Our target is a phosphomevalonate dehydratase small subunit-like domain-containing protein from Bacillota: MSVYKGRAVVEGAIVEGEALVSSMPFGFFGGVNPGTGVVIDRWHDLFEQNMKGKILVYPEGRGSTVGAAIILELARTGCAPKAIMFNASEIITVTGGVLAKKFYDLDLPMLDRFECDITRVIKTGDVVRVDPAEGTVEILSSK

We start from this antibody Fv, numbered sequentially along each chain: VH: QITLKESGPTLVKPTQTLTLTCTFSGFSLATGEYIVSWIRQPPGKALEWLASIFYFGLQLYNPSLKSRLTVTKDTSKNQVVLTMTNMDPVDTATYYCARIRDVPFEYWGQGTLVTVSS VL: DIQMTQSPSSLSTSVGDRVTITCRASQDIEDNLAWYQQKPGKAPKLLIYDATSLLSGVASRFSGSGSGTDFTFTISSLQPEDVATYFCQQEATLIFTFGQGTKLEIK

Modelled complex:
Amino acid sequence: MSVYKGRAVVEGAIVEGEALVSSMPFGFFGGVNPGTGVVIDRWHDLFEQNMKGKILVYPEGRGSTVGAAIILELARTGCAPKAIMFNASEIITVTGGVLAKKFYDLDLPMLDRFECDITRVIKTGDVVRVDPAEGTVEILSSK
Amino acid sequence: QITLKESGPTLVKPTQTLTLTCTFSGFSLATGEYIVSWIRQPPGKALEWLASIFYFGLQLYNPSLKSRLTVTKDTSKNQVVLTMTNMDPVDTATYYCARIRDVPFEYWGQGTLVTVSS
Amino acid sequence: DIQMTQSPSSLSTSVGDRVTITCRASQDIEDNLAWYQQKPGKAPKLLIYDATSLLSGVASRFSGSGSGTDFTFTISSLQPEDVATYFCQQEATLIFTFGQGTKLEIK
């Protein structure tokens, strides 16, 4: 199976999980219910999907200060994804992950700057292994 | 139109606990989406963020003051309340409440000067 | 914590002059920076957010530029009503921090 190299912008332990992939930019404020992990932006292609426990993948974020707080609340409620991967990170989203570790001692690894468009090489339903220390994601099974 | 107004004592003795209330008009704390923060400004000095409360209940505190601060909200009264323990003359400042929603702190209260003197 | 350092701390100049104030962040904050105006006895007023975006209703003589760690606030032609203290604020984290301010006066 293929291994793709990126960069860990938020560190954490190795995680494995089912990918939830979008080709659309994503913003956490107005995009997800932090009490459930359900996507609530009706114009987003992940609408009504649940990110809880998934490996969330999208091309780029649309951050706002409130978005960092939404990520922090997702971590507190246990409804966060296991990891986030994007082609380009932004500091608001990264801040949410850093603060989740600082305030709740919870890992939410985040990887960016992959050598390819990560949203095209990973499909929703793929089982992947994210290794933040190596900055890699490996597709363990497809579909 | 959205307005915020701080209320509470203007004179506090050292070691006492300060309680300040921010009352909202034109905006509902029960149904709105927001971050409400308390920010203070000693005379002639920089603004200092104290605490924030989020519409879903999360509370964050300035790390240097965390042990002294509590922020709560009462949505039935449309109020956010700051409590700061063990007041000292160096805490003399104008205290503001302010709100973020779509842009940074667009809405501020008028501020209330709190003097701490022995 | 992200420290915000402004320069200069005070400035005295003439009506019609171009005013430039700088703000430096201790870490990369991308474009997550706001500028405020504060007149004596008044609450701060938001002028600019996201480093360059002018709030609706704010005069076009005000502008902002920069990204990363270095930011600039400009008044293209100083007016008498612009006498105030100006300060920056990083909006990149939930631990908000402010510049110490620049007091602007007219000679």

Every structure and every effect on binding you will meet here is a prediction model's educated guess, and nothing has been measured.

## Round 1: heavy-chain Y55F

The Y55F mutant, in CDR-H2, should bind the target more avidly than the starting design. The tyrosine only grazes target Phe29, Val66 and Ile70, whereas phenylalanine settles against Ile70. Shedding the hydroxyl plausibly suits this greasy patch, though neighboring contacts rearrange too. We keep the replacement, and this becomes our working design.

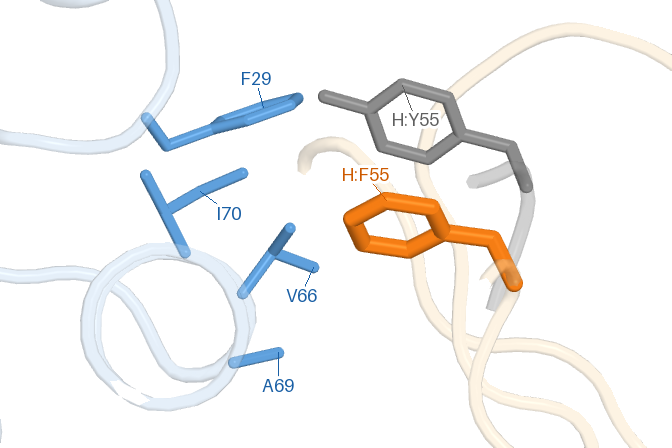
Heavy-chain Y55F, old side chain gray and new orange, with target Phe29, Val66, Ala69 and Ile70 in blue. Dashes in these pictures mark polar contacts in a single prediction; only those that persist from model to model count as bonds in the text.

## Round 2: heavy-chain R101F

In the R101F variant, the antibody's predicted hold on the target is essentially unchanged. This CDR-H3 arginine skims target Phe29 and Val66, and phenylalanine makes fuller contact with Phe29. Pairing two rings sounds attractive, but it brings no clear benefit, so arginine stays.

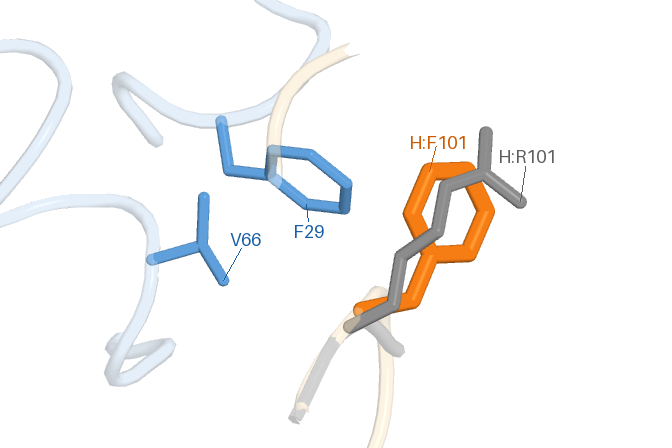
Heavy-chain R101F beside target Phe29 and Val66.

## Round 3: light-chain E30R

As for E30R, in CDR-L1, the antibody is predicted to bind far more loosely. The glutamate lies against target Glu90 and Ile91 and hydrogen-bonds to the Ile91 backbone. With two acids so close, you might expect a positive charge to help. But the arginine variant cannot be placed reliably on the target, so we can only infer that the glutamate's interactions outweigh the repulsion.

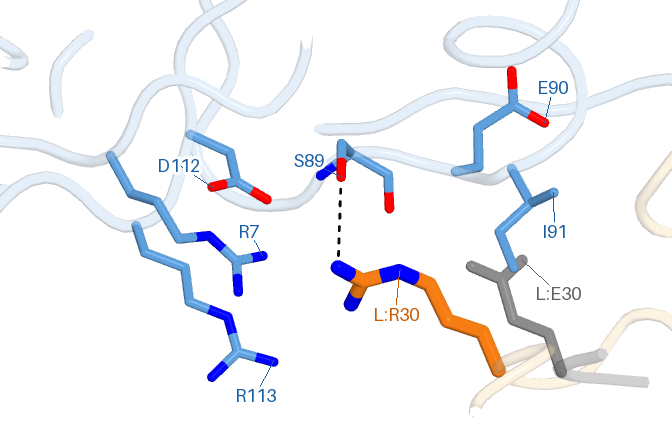
Light-chain E30R with target residues including Ser89, Glu90 and Ile91.

## Round 4: light-chain E91F

E91F likely makes the antibody neither a tighter nor a looser binder. In CDR-L3, the glutamate uses its backbone to hydrogen-bond to target Thr65. Phenylalanine gives up that bond and leans on target Ile92, which may be an even trade. We stay with glutamate.

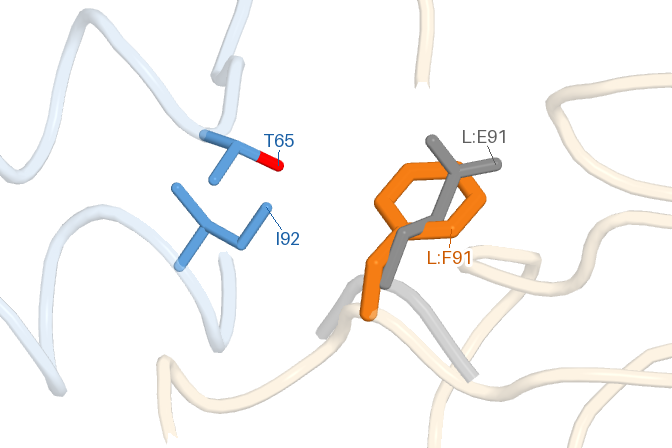
Light-chain E91F near target Thr65 and Ile92.

## Round 5: light-chain I95Y

With I95Y, binding is expected to increase relative to the working design. This CDR-L3 isoleucine has no consistent partner on the target. Tyrosine reaches target Leu99 and hydrogen-bonds to target Lys102, so the gain probably comes from a longer side chain that offers both a nonpolar ring and a polar tip. We carry it forward alongside heavy-chain Y55F.

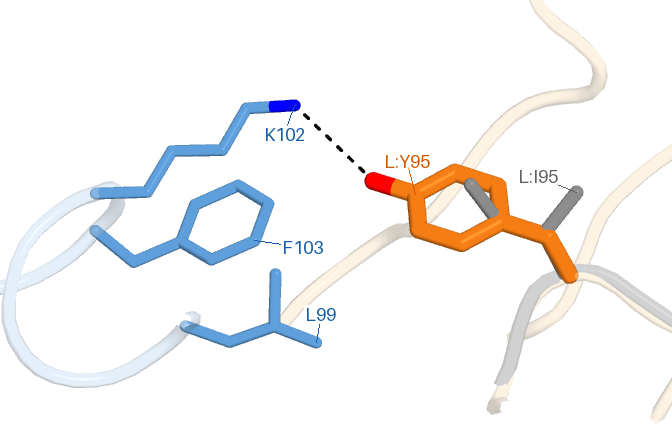
Light-chain I95Y with target Leu99, Lys102 and Phe103.

## Round 6: heavy-chain R101W

The R101W mutant should bind less avidly than the working design. Tryptophan, like arginine, only brushes target Phe29 and Val66, and heavy-chain Glu33 loses its contact with Phe29. Since phenylalanine is tolerated here, the larger ring may be disturbing its neighbors while adding little itself.

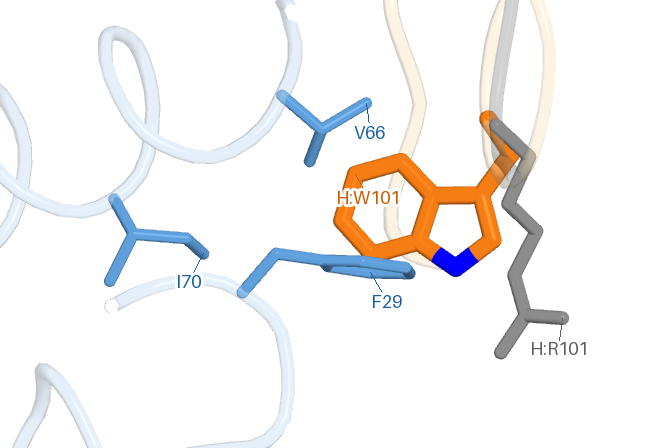
Heavy-chain R101W beside target Phe29, Val66 and Ile70.

## Round 7: light-chain E91N

In the E91N variant, the modelled grip on the target is about the same. Asparagine retains the backbone hydrogen bond to target Thr65 and also bonds to it through its side chain, while light-chain Leu94 loses touch with target Leu99. This position seems not to need its charge, but we gain nothing by changing it.

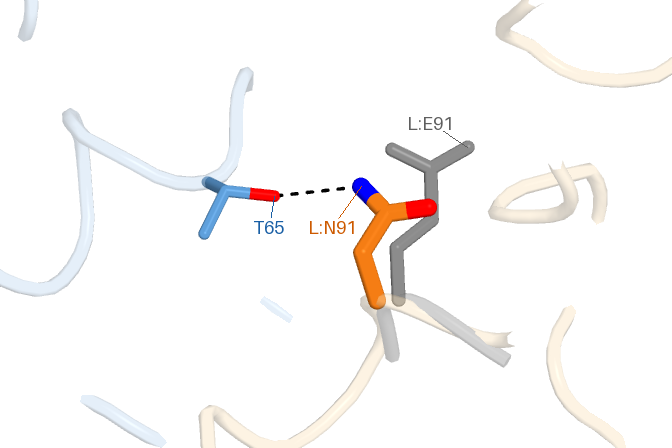
Light-chain E91N next to target Thr65.

## Round 8: heavy-chain D102E

For D102E, in CDR-H3, the prediction is binding much like the working design's. Aspartate hardly reaches target Phe29, and glutamate, one methylene longer, rests against it. Again, more contact with that ring earns nothing evident, and we keep aspartate.

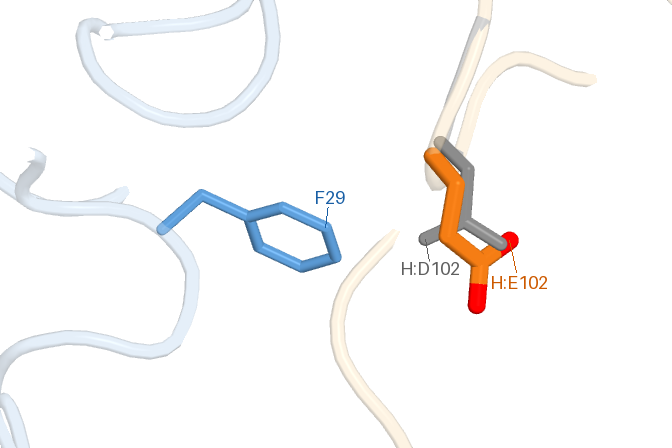
Heavy-chain D102E next to target Phe29.

## Round 9: light-chain E30V

E30V likely makes the antibody a much looser binder. Valine removes the like-charge pairing with target Glu90, but it makes no lasting target contact, and the hydrogen bond to the target's Ile91 backbone is gone. New CDR-H3 contacts do not compensate. Neither valine nor arginine has a side chain suited to accepting a hydrogen bond, which may explain both results.

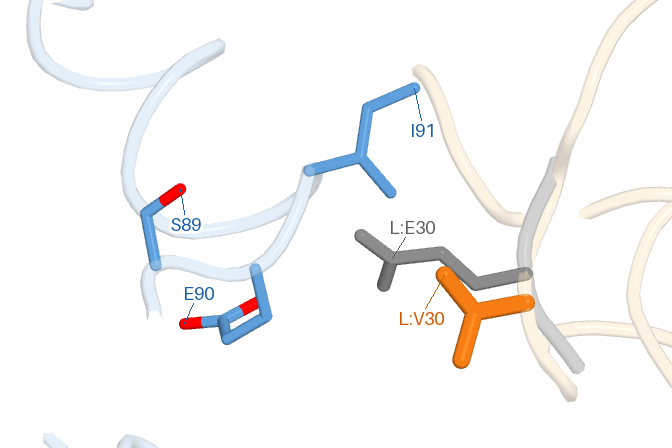
Light-chain E30V with target Ser89, Glu90 and Ile91.

## Round 10: heavy-chain E33A

With E33A, binding is expected to stay roughly level. This CDR-H1 glutamate lies against target Phe29 and Ile70, and alanine keeps only the Phe29 contact. Apparently both the charge and the reach are dispensable here. The working design stays as it is.

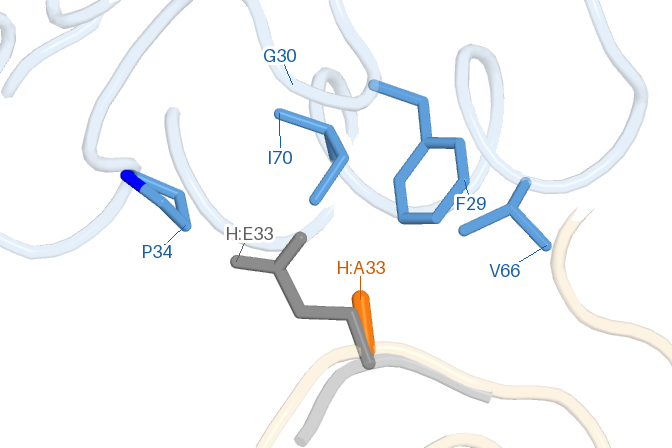
Heavy-chain E33A among target Phe29, Gly30, Pro34, Val66 and Ile70.

## Round 11: heavy-chain F56L

The F56L mutant should bind less avidly than the working design. In CDR-H2, the phenylalanine spreads across target Ala69, Leu72, Glu73, Arg76 and Tyr104. Leucine holds on to Glu73 alone, and heavy-chain Phe55 loses its own contact with that residue. Leucine is presumably too small to cover this surface.

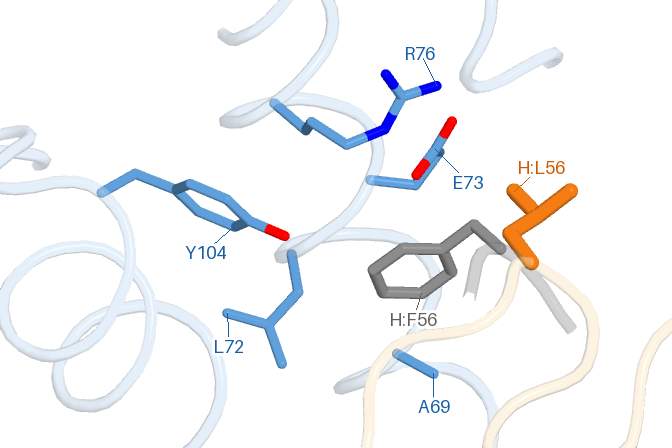
Heavy-chain F56L with target Ala69, Leu72, Glu73, Arg76 and Tyr104.

## Round 12: heavy-chain I100F

In the I100F variant, the computed hold on the target is weaker. The CDR-H3 isoleucine makes only glancing contact with target Thr65 and Val66. Phenylalanine presses on both, yet heavy-chain Phe55 comes away from target Glu73. Perhaps the extra bulk unsettles the fit of CDR-H2.

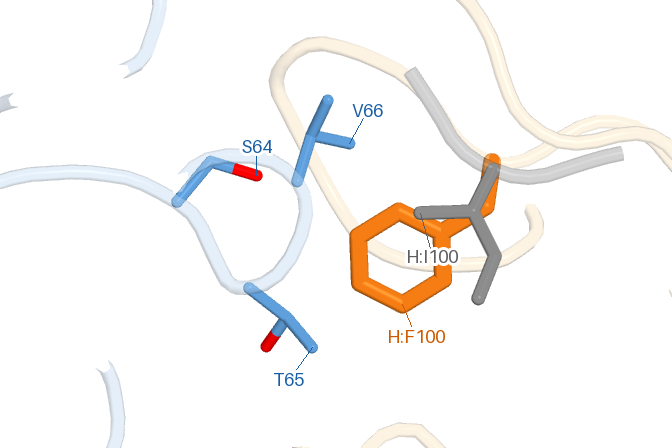
Heavy-chain I100F beside target Ser64, Thr65 and Val66.

## Round 13: heavy-chain F56R

As for F56R, it is predicted to bind about as well as the working design. Arginine gives up most of the ring's contacts and sits near the like-charged target Arg76, but it forms a salt bridge with target Glu73. That bridge, which leucine cannot make, may repay the lost packing. We keep phenylalanine.

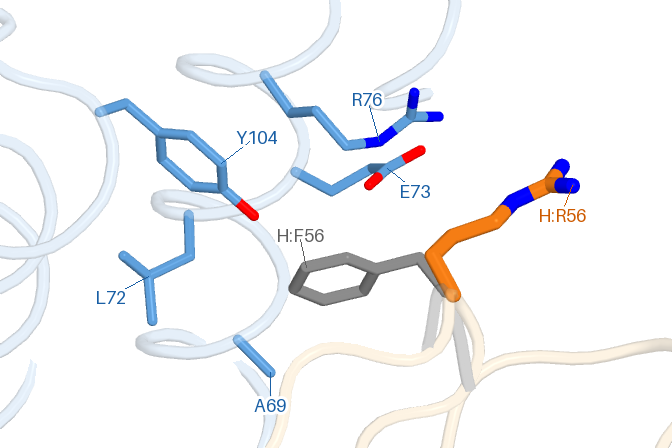
Heavy-chain F56R with target Ala69, Leu72, Glu73, Arg76 and Tyr104.

## Round 14: heavy-chain I35L

I35L, in CDR-H1, likely makes the antibody a looser binder. In the working design the isoleucine sits against target Ala69, whereas leucine finds no stable contact. These side chains are the same size, so the position of the branch seems to matter.

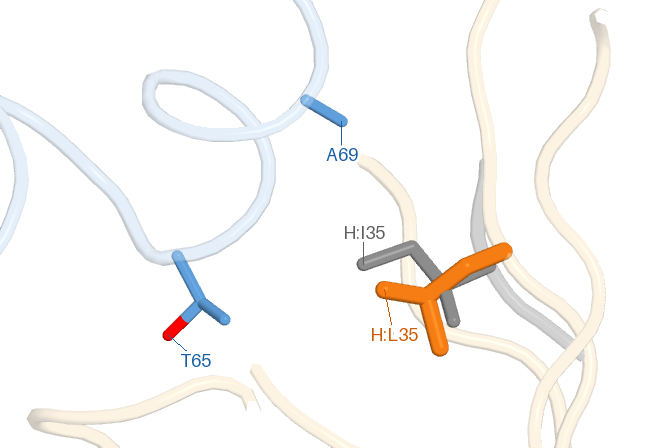
Heavy-chain I35L near target Thr65 and Ala69.

## Round 15: heavy-chain F54L

With F54L, binding is expected to increase. Phenylalanine touches target Leu72, while leucine meets target Ala69. The rest of CDR-H2 adjusts: heavy-chain Phe55 takes over an Ala69 contact from heavy-chain Phe56, and heavy-chain Leu58 picks up target Leu72 and Tyr104. The smaller residue may let the whole loop seat better. This replacement joins the working design.

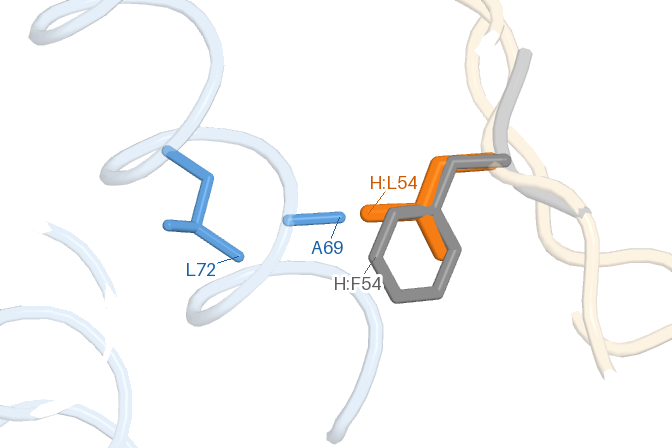
Heavy-chain F54L beside target Ala69 and Leu72.

## Round 16: light-chain A92Y

The A92Y mutant, in CDR-L3, should bind far less avidly than the working design. Alanine and tyrosine both rest on target Ile91, so the contacts do not explain the drop. Crowding by the large ring is one possibility.

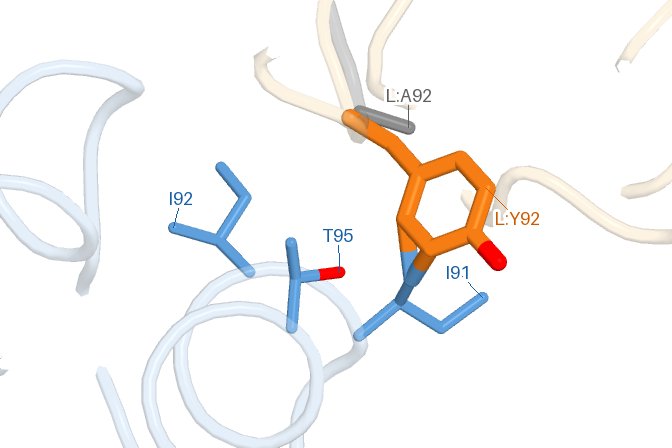
Light-chain A92Y with target Ile91, Ile92 and Thr95.

## Round 17: heavy-chain L58E

In the L58E variant, the predicted hold on the target is much weaker. This CDR-H2 leucine nestles among target Leu72, Phe103 and Tyr104. Glutamate touches the same residues and even hydrogen-bonds to Tyr104, but that probably cannot pay for putting a charge in a hydrophobic patch. Heavy-chain Lys66 also ends up near target Lys102, which may add repulsion. Leucine stays.

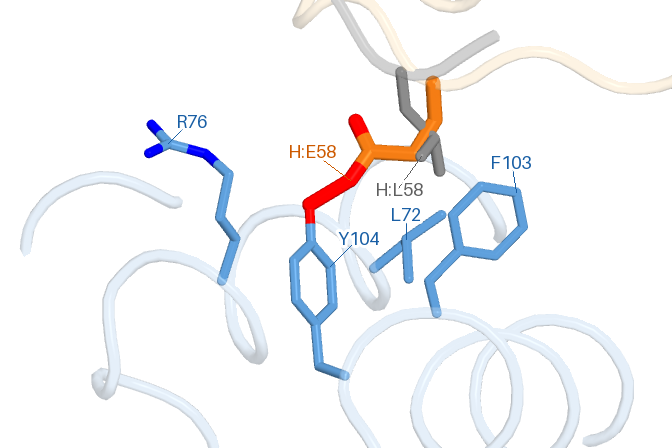
Heavy-chain L58E among target Leu72, Arg76, Phe103 and Tyr104.

## What this target wants

Our best design carries heavy-chain F54L/Y55F and light-chain I95Y. Its interface is modelled with confidence, and it is predicted to bind far better than the starting antibody.

Here is its sequence: VH: QITLKESGPTLVKPTQTLTLTCTFSGFSLATGEYIVSWIRQPPGKALEWLASILFFGLQLYNPSLKSRLTVTKDTSKNQVVLTMTNMDPVDTATYYCARIRDVPFEYWGQGTLVTVSS VL: DIQMTQSPSSLSTSVGDRVTITCRASQDIEDNLAWYQQKPGKAPKLLIYDATSLLSGVASRFSGSGSGTDFTFTISSLQPEDVATYFCQQEATLYFTFGQGTKLEIK

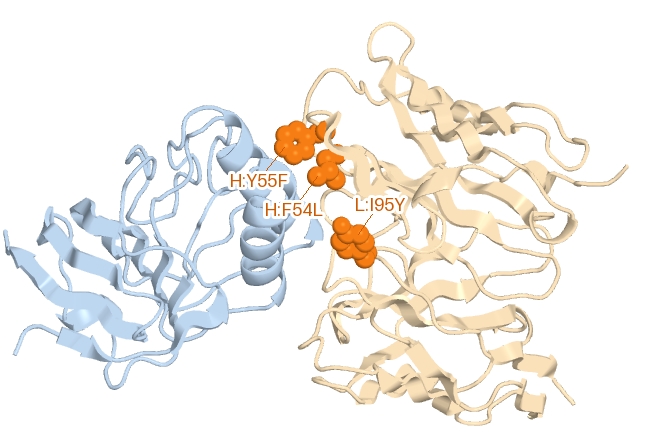
The whole final complex, target pale blue and antibody pale orange, with side chains that differ from the start as orange spheres.

So what do the predictions favor? On the heavy chain, they favor a well-fitted hydrophobic CDR-H2 along the target helix from Ala69 to Arg76. That means leucine at 54, phenylalanine rather than tyrosine at 55, and a nonpolar leucine at 58, which also reaches target Phe103 and Tyr104. Position 56 takes either a broad ring or an arginine paired with target Glu73. Isoleucine is preferred at heavy-chain 35 and 100.

On the light chain, they favor Glu30 bonding to the backbone of target Ile91, despite the acid next door. They also favor a small residue at 92 and a tyrosine at 95 that reaches target Leu99 and Lys102. Light-chain 91 and heavy-chain 33 and 102 tolerate the replacements tried.

Above all, the predictions argue against losing light-chain Glu30, putting a large ring at light-chain 92, or placing an acid at heavy-chain 58. Phenylalanine at heavy-chain 100, tryptophan at 101, and leucine at 35 or 56 carry smaller predicted costs. An added contact is not enough on this target: the side chain also has to suit the local chemistry and leave its neighbors well seated.